# Nanobody changes against the ACB domain of mouse ACBD5

A loop tryptophan, next to a phenylalanine, was the landmark of this site on the ACB domain of mouse acyl-CoA-binding domain-containing protein 5. All structures and binding outcomes here were computed, not measured.

Target sequence: YETRFEAAVKVIQSLPKNGSFQPTNEMMLKFYSFYKQATEGPCKLSRPGFWDPIGRYKWDAWSSLGDMTKEEAMIAYVEEMKKIIETMPM

Starting nanobody: EVQLVESGGRLVRTGGSLRLSCAASGFPIPPHQKGWFRQAPGKEREVVAAINVKTGSTWHADFVKGRFTISRDNAKNTVYLQMNSLKPEDTAVYYCAAVVILRGLRPEVYWGQGTQVTVSS

Backbone model:
Amino acid sequence: YETRFEAAVKVIQSLPKNGSFQPTNEMMLKFYSFYKQATEGPCKLSRPGFWDPIGRYKWDAWSSLGDMTKEEAMIAYVEEMKKIIETMPM
Amino acid sequence: EVQLVESGGRLVRTGGSLRLSCAASGFPIPPHQKGWFRQAPGKEREVVAAINVKTGSTWHADFVKGRFTISRDNAKNTVYLQMNSLKPEDTAVYYCAAVVILRGLRPEVYWGQGTQVTVSS
């Protein structure tokens, strides 16, 4: 799982600036949340202030994963990457 | 053109009440949040209250809880600040603000010109 996860992170990070790929805010939050859960475990931070909406979106996405294990989060990251690759323009 | 116009600021006595209004127009997409800030002379601008435009969820700073209430009228694109039990410490310029969340999780903040509230002893 860790090896597949590390490879998937590199793929997502290298996804082009140069293609027609334009991630939605929802998509960006999914990868963020799985990455944080996979590397740091369940969210233990306090929710950011009301006037920090980006921080709140990130916190909500990570916090919503609950007790998902690091291993489960690594798998979820890889599976989400596969979905993105299947939908990318050829 | 984006516009936020505050109104309703005036001189009131301690213990009095006042309602501020902020009319909004010209936004290319609906704002995510609107709020009220204030700035007293020689102090930094501070957040007083905020509201999520879609859900109606509100937040109030501790120093105004129980005294100030933010509300909205989406049909008029207007937010209000009801201020009760006013104290001299509430004397400030009150600003309306709105936040838009662009694609790429990019926030953009718009400000009004401000309305003066003065609370006399």

Numbering runs sequentially along each chain, with no antibody scheme. In the starting model, target F50 and W51 lay against side chains from all three CDRs and the binder's framework F37. CDR3 also covered target P53, I54 and Y57 on one helix and reached N25, M28 and L29 on another. Each mutant was built on and compared with the best design so far, called the working design.

## Around the target's aromatic loop

G35V, in CDR1, was strongly disfavored by the calculation. The glycine had only grazed target W51, and with valine the nanobody could not be placed reliably. A branched side chain probably took up room that the tryptophan needed.

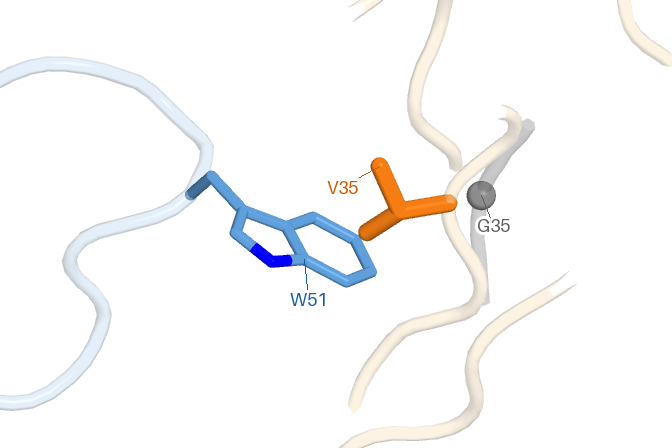
G35V overlaid on the earlier pose beside target W51, with the old side chain gray, the new one orange and the target blue. Dashes in these pictures mark polar contacts in a single prediction; the text counts only contacts that most of the models share.

A50M, in CDR2, was predicted to destabilize the complex. The binder's alanine had rested against both target F50 and W51, whereas the mutant had no dependable binding arrangement. Methionine is also hydrophobic, so its greater length was the likelier problem.

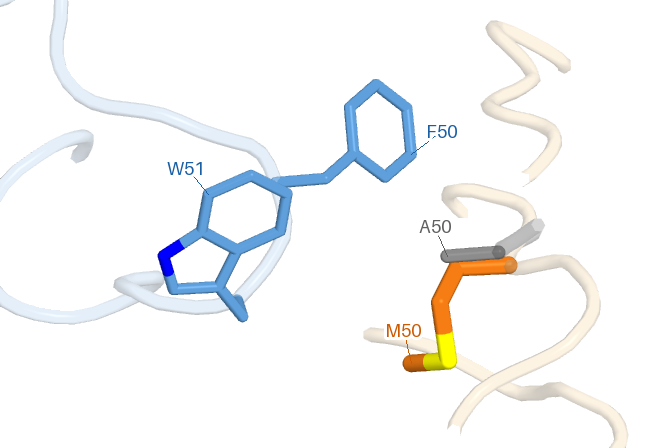
A50M with target F50 and W51.

## CDR3 along the target helices

The calculation weighed heavily against I101P. Isoleucine had spanned target P53, I54 and Y57, and the proline mutant's position was uncertain. Proline offers less reach and restricts the backbone, so it may have both uncovered this hydrophobic patch and bent CDR3.

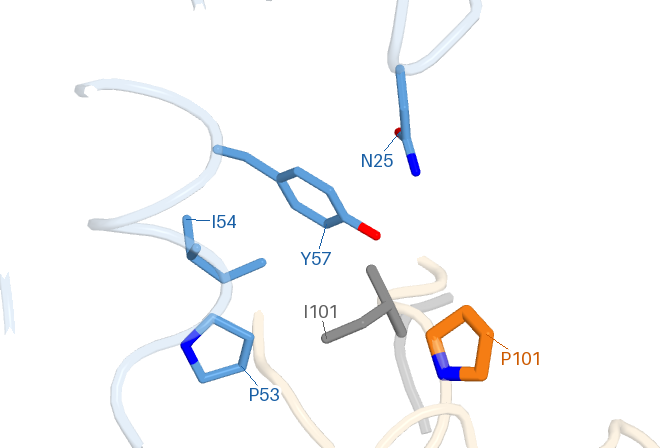
I101P overlaid on the earlier pose, with target N25, P53, I54 and Y57.

P107F left predicted stability about the same and was not kept. Proline and phenylalanine both leaned on target I54, so the larger ring found no new partner.

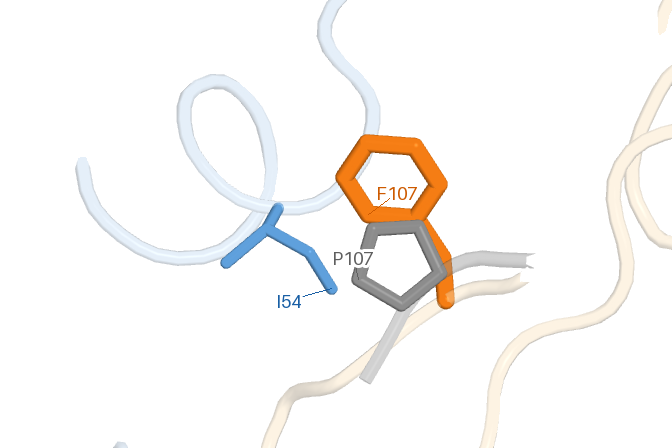
P107F beside target I54.

R103Q was roughly neutral in the calculation, and arginine stayed. It had hydrogen-bonded to the backbone of target Q22 and P23 and touched T24, while glutamine kept only the bond to P23. The other contacts apparently added little, as often happens where water competes for polar groups.

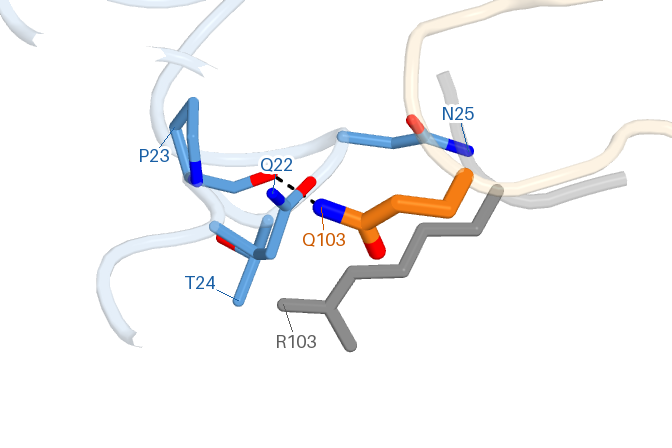
R103Q with target Q22, P23, T24 and N25.

L105G was predicted to destabilize the complex severely. Leucine had nestled among target N25, M28, L29 and I54, with its backbone hydrogen-bonded to N25. No trustworthy pose emerged with glycine, which presumably left that space empty and loosened the loop.

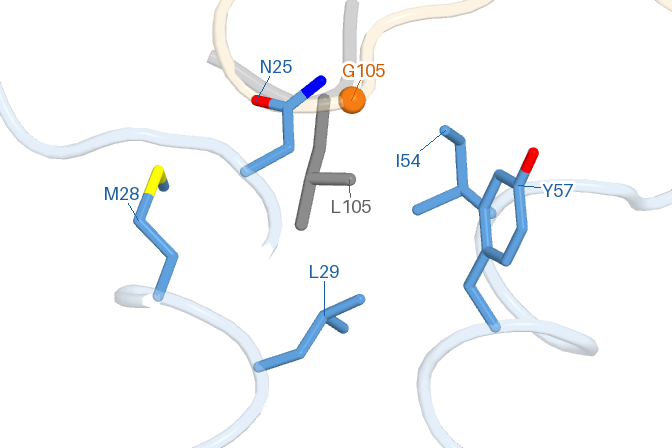
L105G overlaid on the earlier pose, with target N25, M28, L29, I54 and Y57.

Q33T in CDR1, combined with L105V, was strongly disfavored by the calculation. Glutamine had touched target F50 and hydrogen-bonded to its backbone, while leucine had bridged the helices. Both replacements were shorter and branched near the backbone, which may have cost reach, but the pose was unreliable and neither change could be blamed alone.

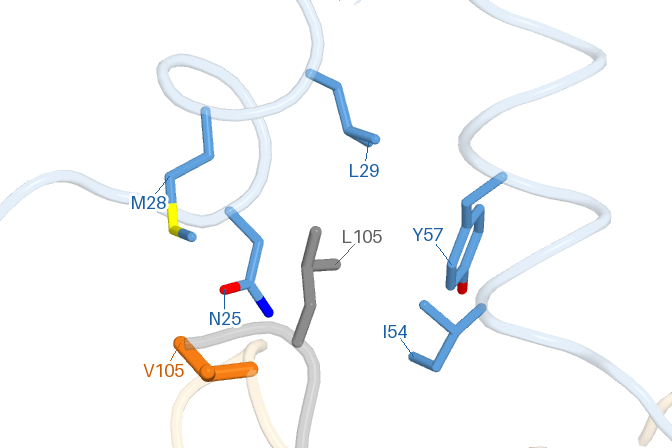
L105V overlaid on the earlier pose, with target N25, M28, L29, I54 and Y57.

## CDR1 and the rim around target W51

Q33L together with V99L, in CDR3, was predicted to stabilize the complex, and this mutant became the working design. Binder L33 gave up the hydrogen bond to target F50 but lay against F50, W51 and P53. Binder L99 kept valine's contact with W51 and also reached P53. Broader nonpolar coverage of these rings plausibly outweighed the lost bond, though the credit belonged to the pair.

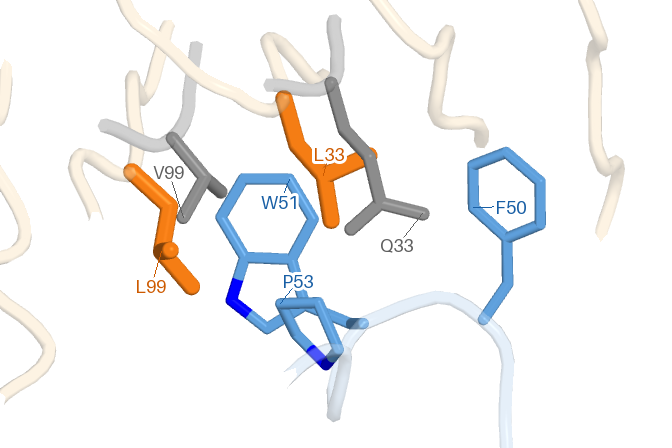
Q33L and V99L with target F50, W51 and P53.

P28T, in CDR1, was favored by the calculation and carried forward alongside both leucines. Neither proline nor threonine made a lasting contact with the target, so the contacts did not explain the gain. An effect on loop shape was one possibility.

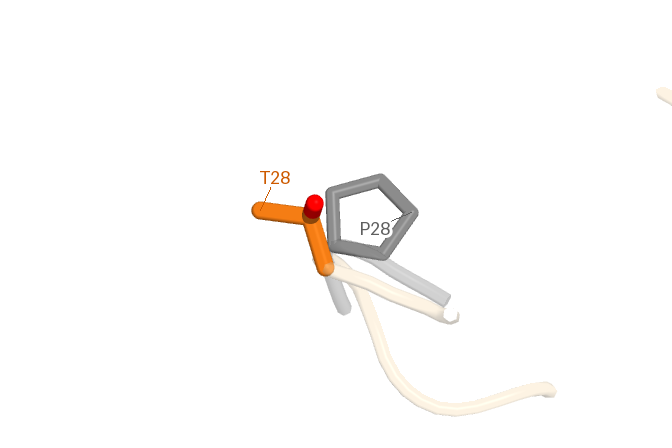
P28T, with no target residue near enough to draw.

V109T, in CDR3, was predicted to destabilize the complex. Both side chains merely brushed target W51. Elsewhere, binder H32 gained a hydrogen bond to target Y57 and binder L105 picked up target I54, so the contacts offered no clear reason for the loss.

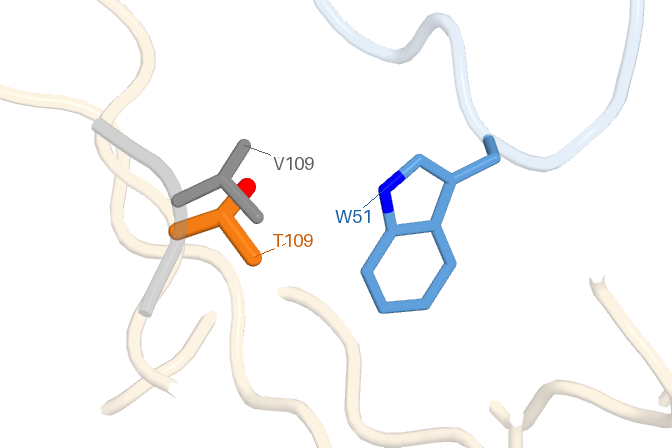
V109T beside target W51.

Pairing P107Y with V109F was heavily disfavored by the calculation. Tyrosine kept proline's contact with target I54, and phenylalanine pressed on W51, which valine had only skimmed. That tryptophan also gained a contact with binder V47 and lost one with A97. The added bulk may have shifted how it was seated, although the two changes were not separated.

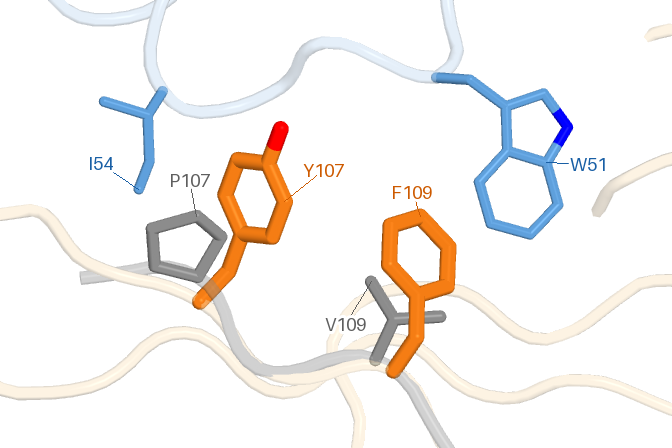
P107Y and V109F with target W51 and I54.

## Around target N25

L105F was predicted to destabilize the complex greatly. In the working design, leucine touched target N25, M28 and L29. Phenylalanine preserved the backbone hydrogen bond to N25 but traded M28 for I54, suggesting that a broad, flat ring could not settle where leucine had.

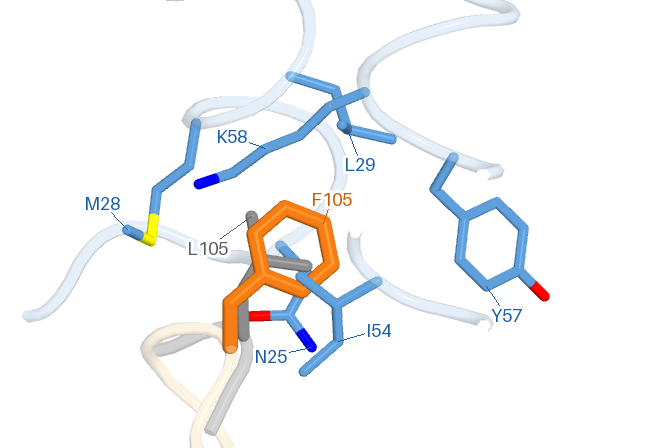
L105F with target N25, M28, L29, I54, Y57 and K58.

L105S was also strongly disfavored by the calculation. Serine touched only target I54, losing leucine's contacts and its backbone bond to N25. The effect spread along CDR3: I101 left target Y57, L102 lost its backbone bond to N25, and R103 no longer rested against Q22. The leucine side chain seemed to hold this whole stretch in position.

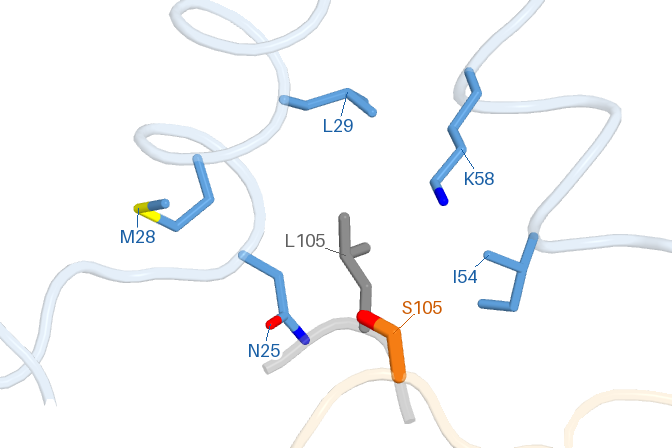
L105S with target N25, M28, L29, I54 and K58.

A50W with G104Y brought a large predicted destabilization, and the mutant could not be positioned with confidence. Binder A50 had sat against target F50 and W51, and the G104 backbone had bonded to target N25. Crowding at binder position 50 would agree with the methionine result, but tyrosine could also have distorted CDR3.

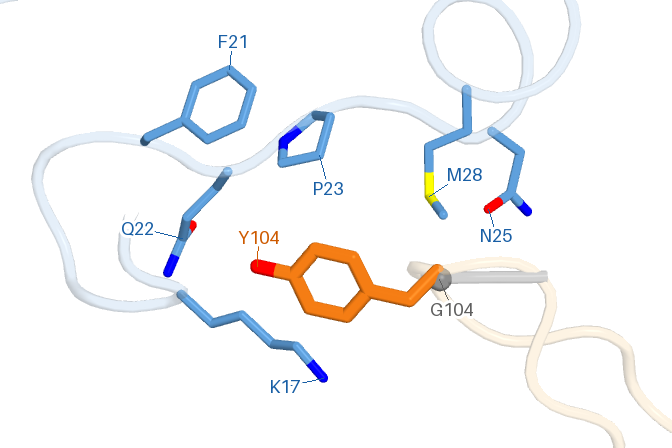
G104Y with target K17, F21, Q22, P23, N25 and M28.

## The ridge from target F50 to Y57

L99Y was favored by the calculation and joined the working design. Tyrosine retained leucine's contacts with target W51 and P53 and extended to I54. Its ring probably covered the junction of loop and helix more fully, and aromatic faces generally sit well against proline.

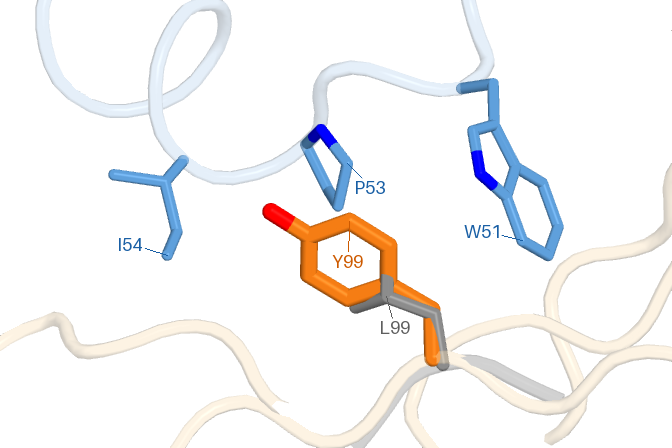
L99Y with target W51, P53 and I54.

L33D was predicted to destabilize the complex. Leucine had touched target F50, W51 and P53, whereas aspartate reached only W51. A hydrogen bond gained between binder H32 and target Y57 did not compensate. The likely costs were lost coverage and a charge placed against nonpolar rings.

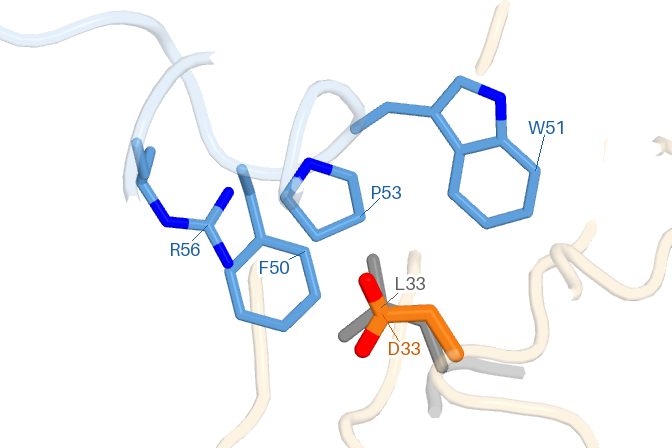
L33D with target F50, W51, P53 and R56.

The calculation strongly disfavored Y99R. Arginine still lay along target W51 and P53 and added a hydrogen bond to the W51 backbone, while binder S57 picked up target F50. However, the I54 contact disappeared, and partly burying a charge probably cost more than the bond returned.

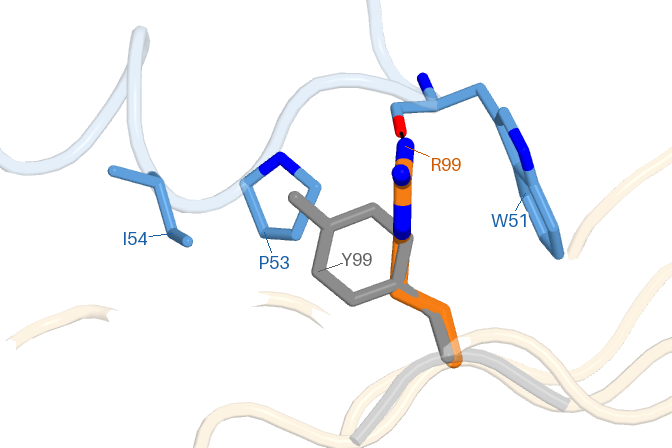
Y99R with target W51, P53 and I54.

Y99I was disfavored by the calculation, though less than arginine. Like leucine earlier, isoleucine touched target W51 and P53 but missed I54. Contacts gained by binder H32, S57 and L105, with target Y57, F50 and I54 respectively, did not make up the difference. Hydrophobicity without tyrosine's reach appeared to be second best.

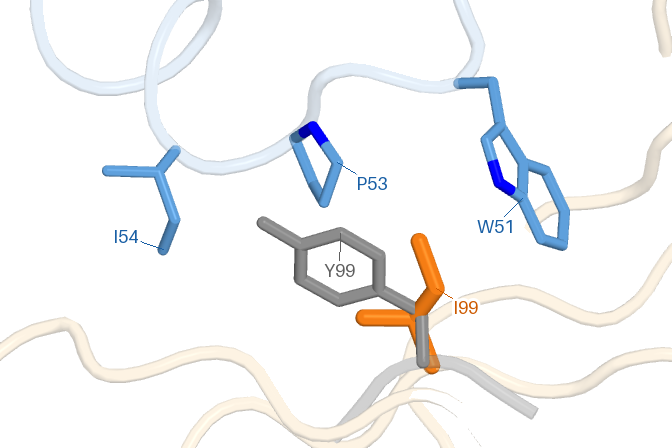
Y99I with target W51, P53 and I54.

W59Y in CDR2, together with I101E, was predicted to destabilize the complex severely, leaving no reliable pose. The binder's tryptophan had covered target F50, and its isoleucine had covered P53, I54 and Y57. A carboxylate on that hydrophobic patch was a plausible cause, but the smaller ring at position 59 may have contributed.

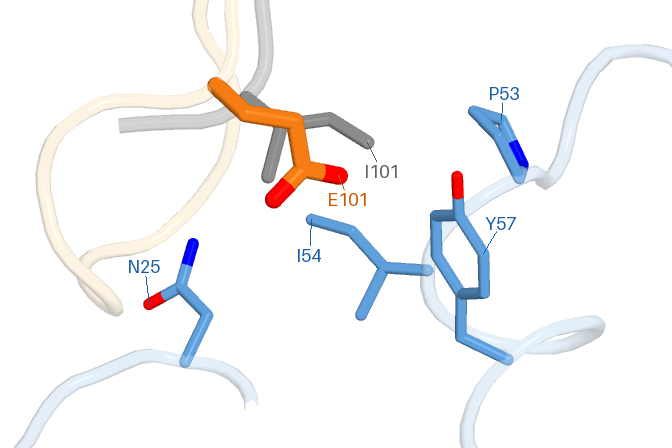
I101E overlaid on the earlier pose, with target N25, P53, I54 and Y57.

## The interface as a whole

The best design overall carried P28T, Q33L and V99Y, the last reached by way of leucine. The calculation strongly favored it over the start, and its interface was predicted with confidence.

Final nanobody: EVQLVESGGRLVRTGGSLRLSCAASGFTIPPHLKGWFRQAPGKEREVVAAINVKTGSTWHADFVKGRFTISRDNAKNTVYLQMNSLKPEDTAVYYCAAYVILRGLRPEVYWGQGTQVTVSS

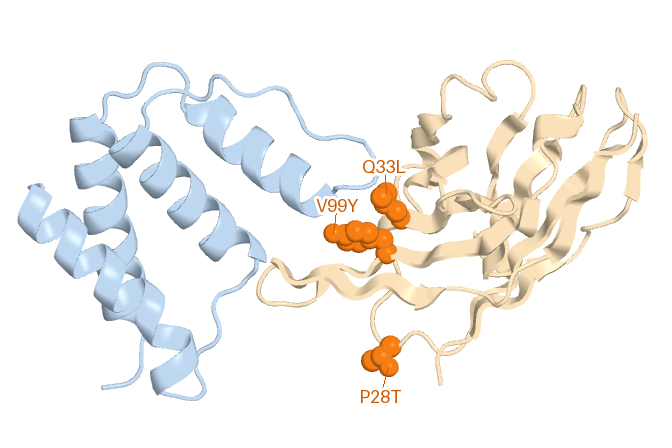
The final complex, with the target pale blue, the binder pale orange and side chains that differ from the start as orange spheres.

The predictions favored a closely fitted, mostly nonpolar surface over target F50, W51, P53, I54 and Y57. On the binder, that meant leucine at 33, tyrosine at 99 and isoleucine at 101, with H32, F37, W59 and A97 completing the cover. Positions 35 and 50 did best left small, apparently to make room for the target's rings, and threonine was preferred to proline at 28 without a steady contact.

Near target N25, the predictions favored leucine at binder position 105 over every smaller or larger replacement tried, in a loop whose residues 102, 104 and 105 bonded to N25 through their backbone. Positions 103 and 107 each tolerated a single substitution. The things to avoid, by these calculations, were charge against the hydrophobic ridge, proline at 101, extra bulk at 35 or 50, and loss of the leucine at 105.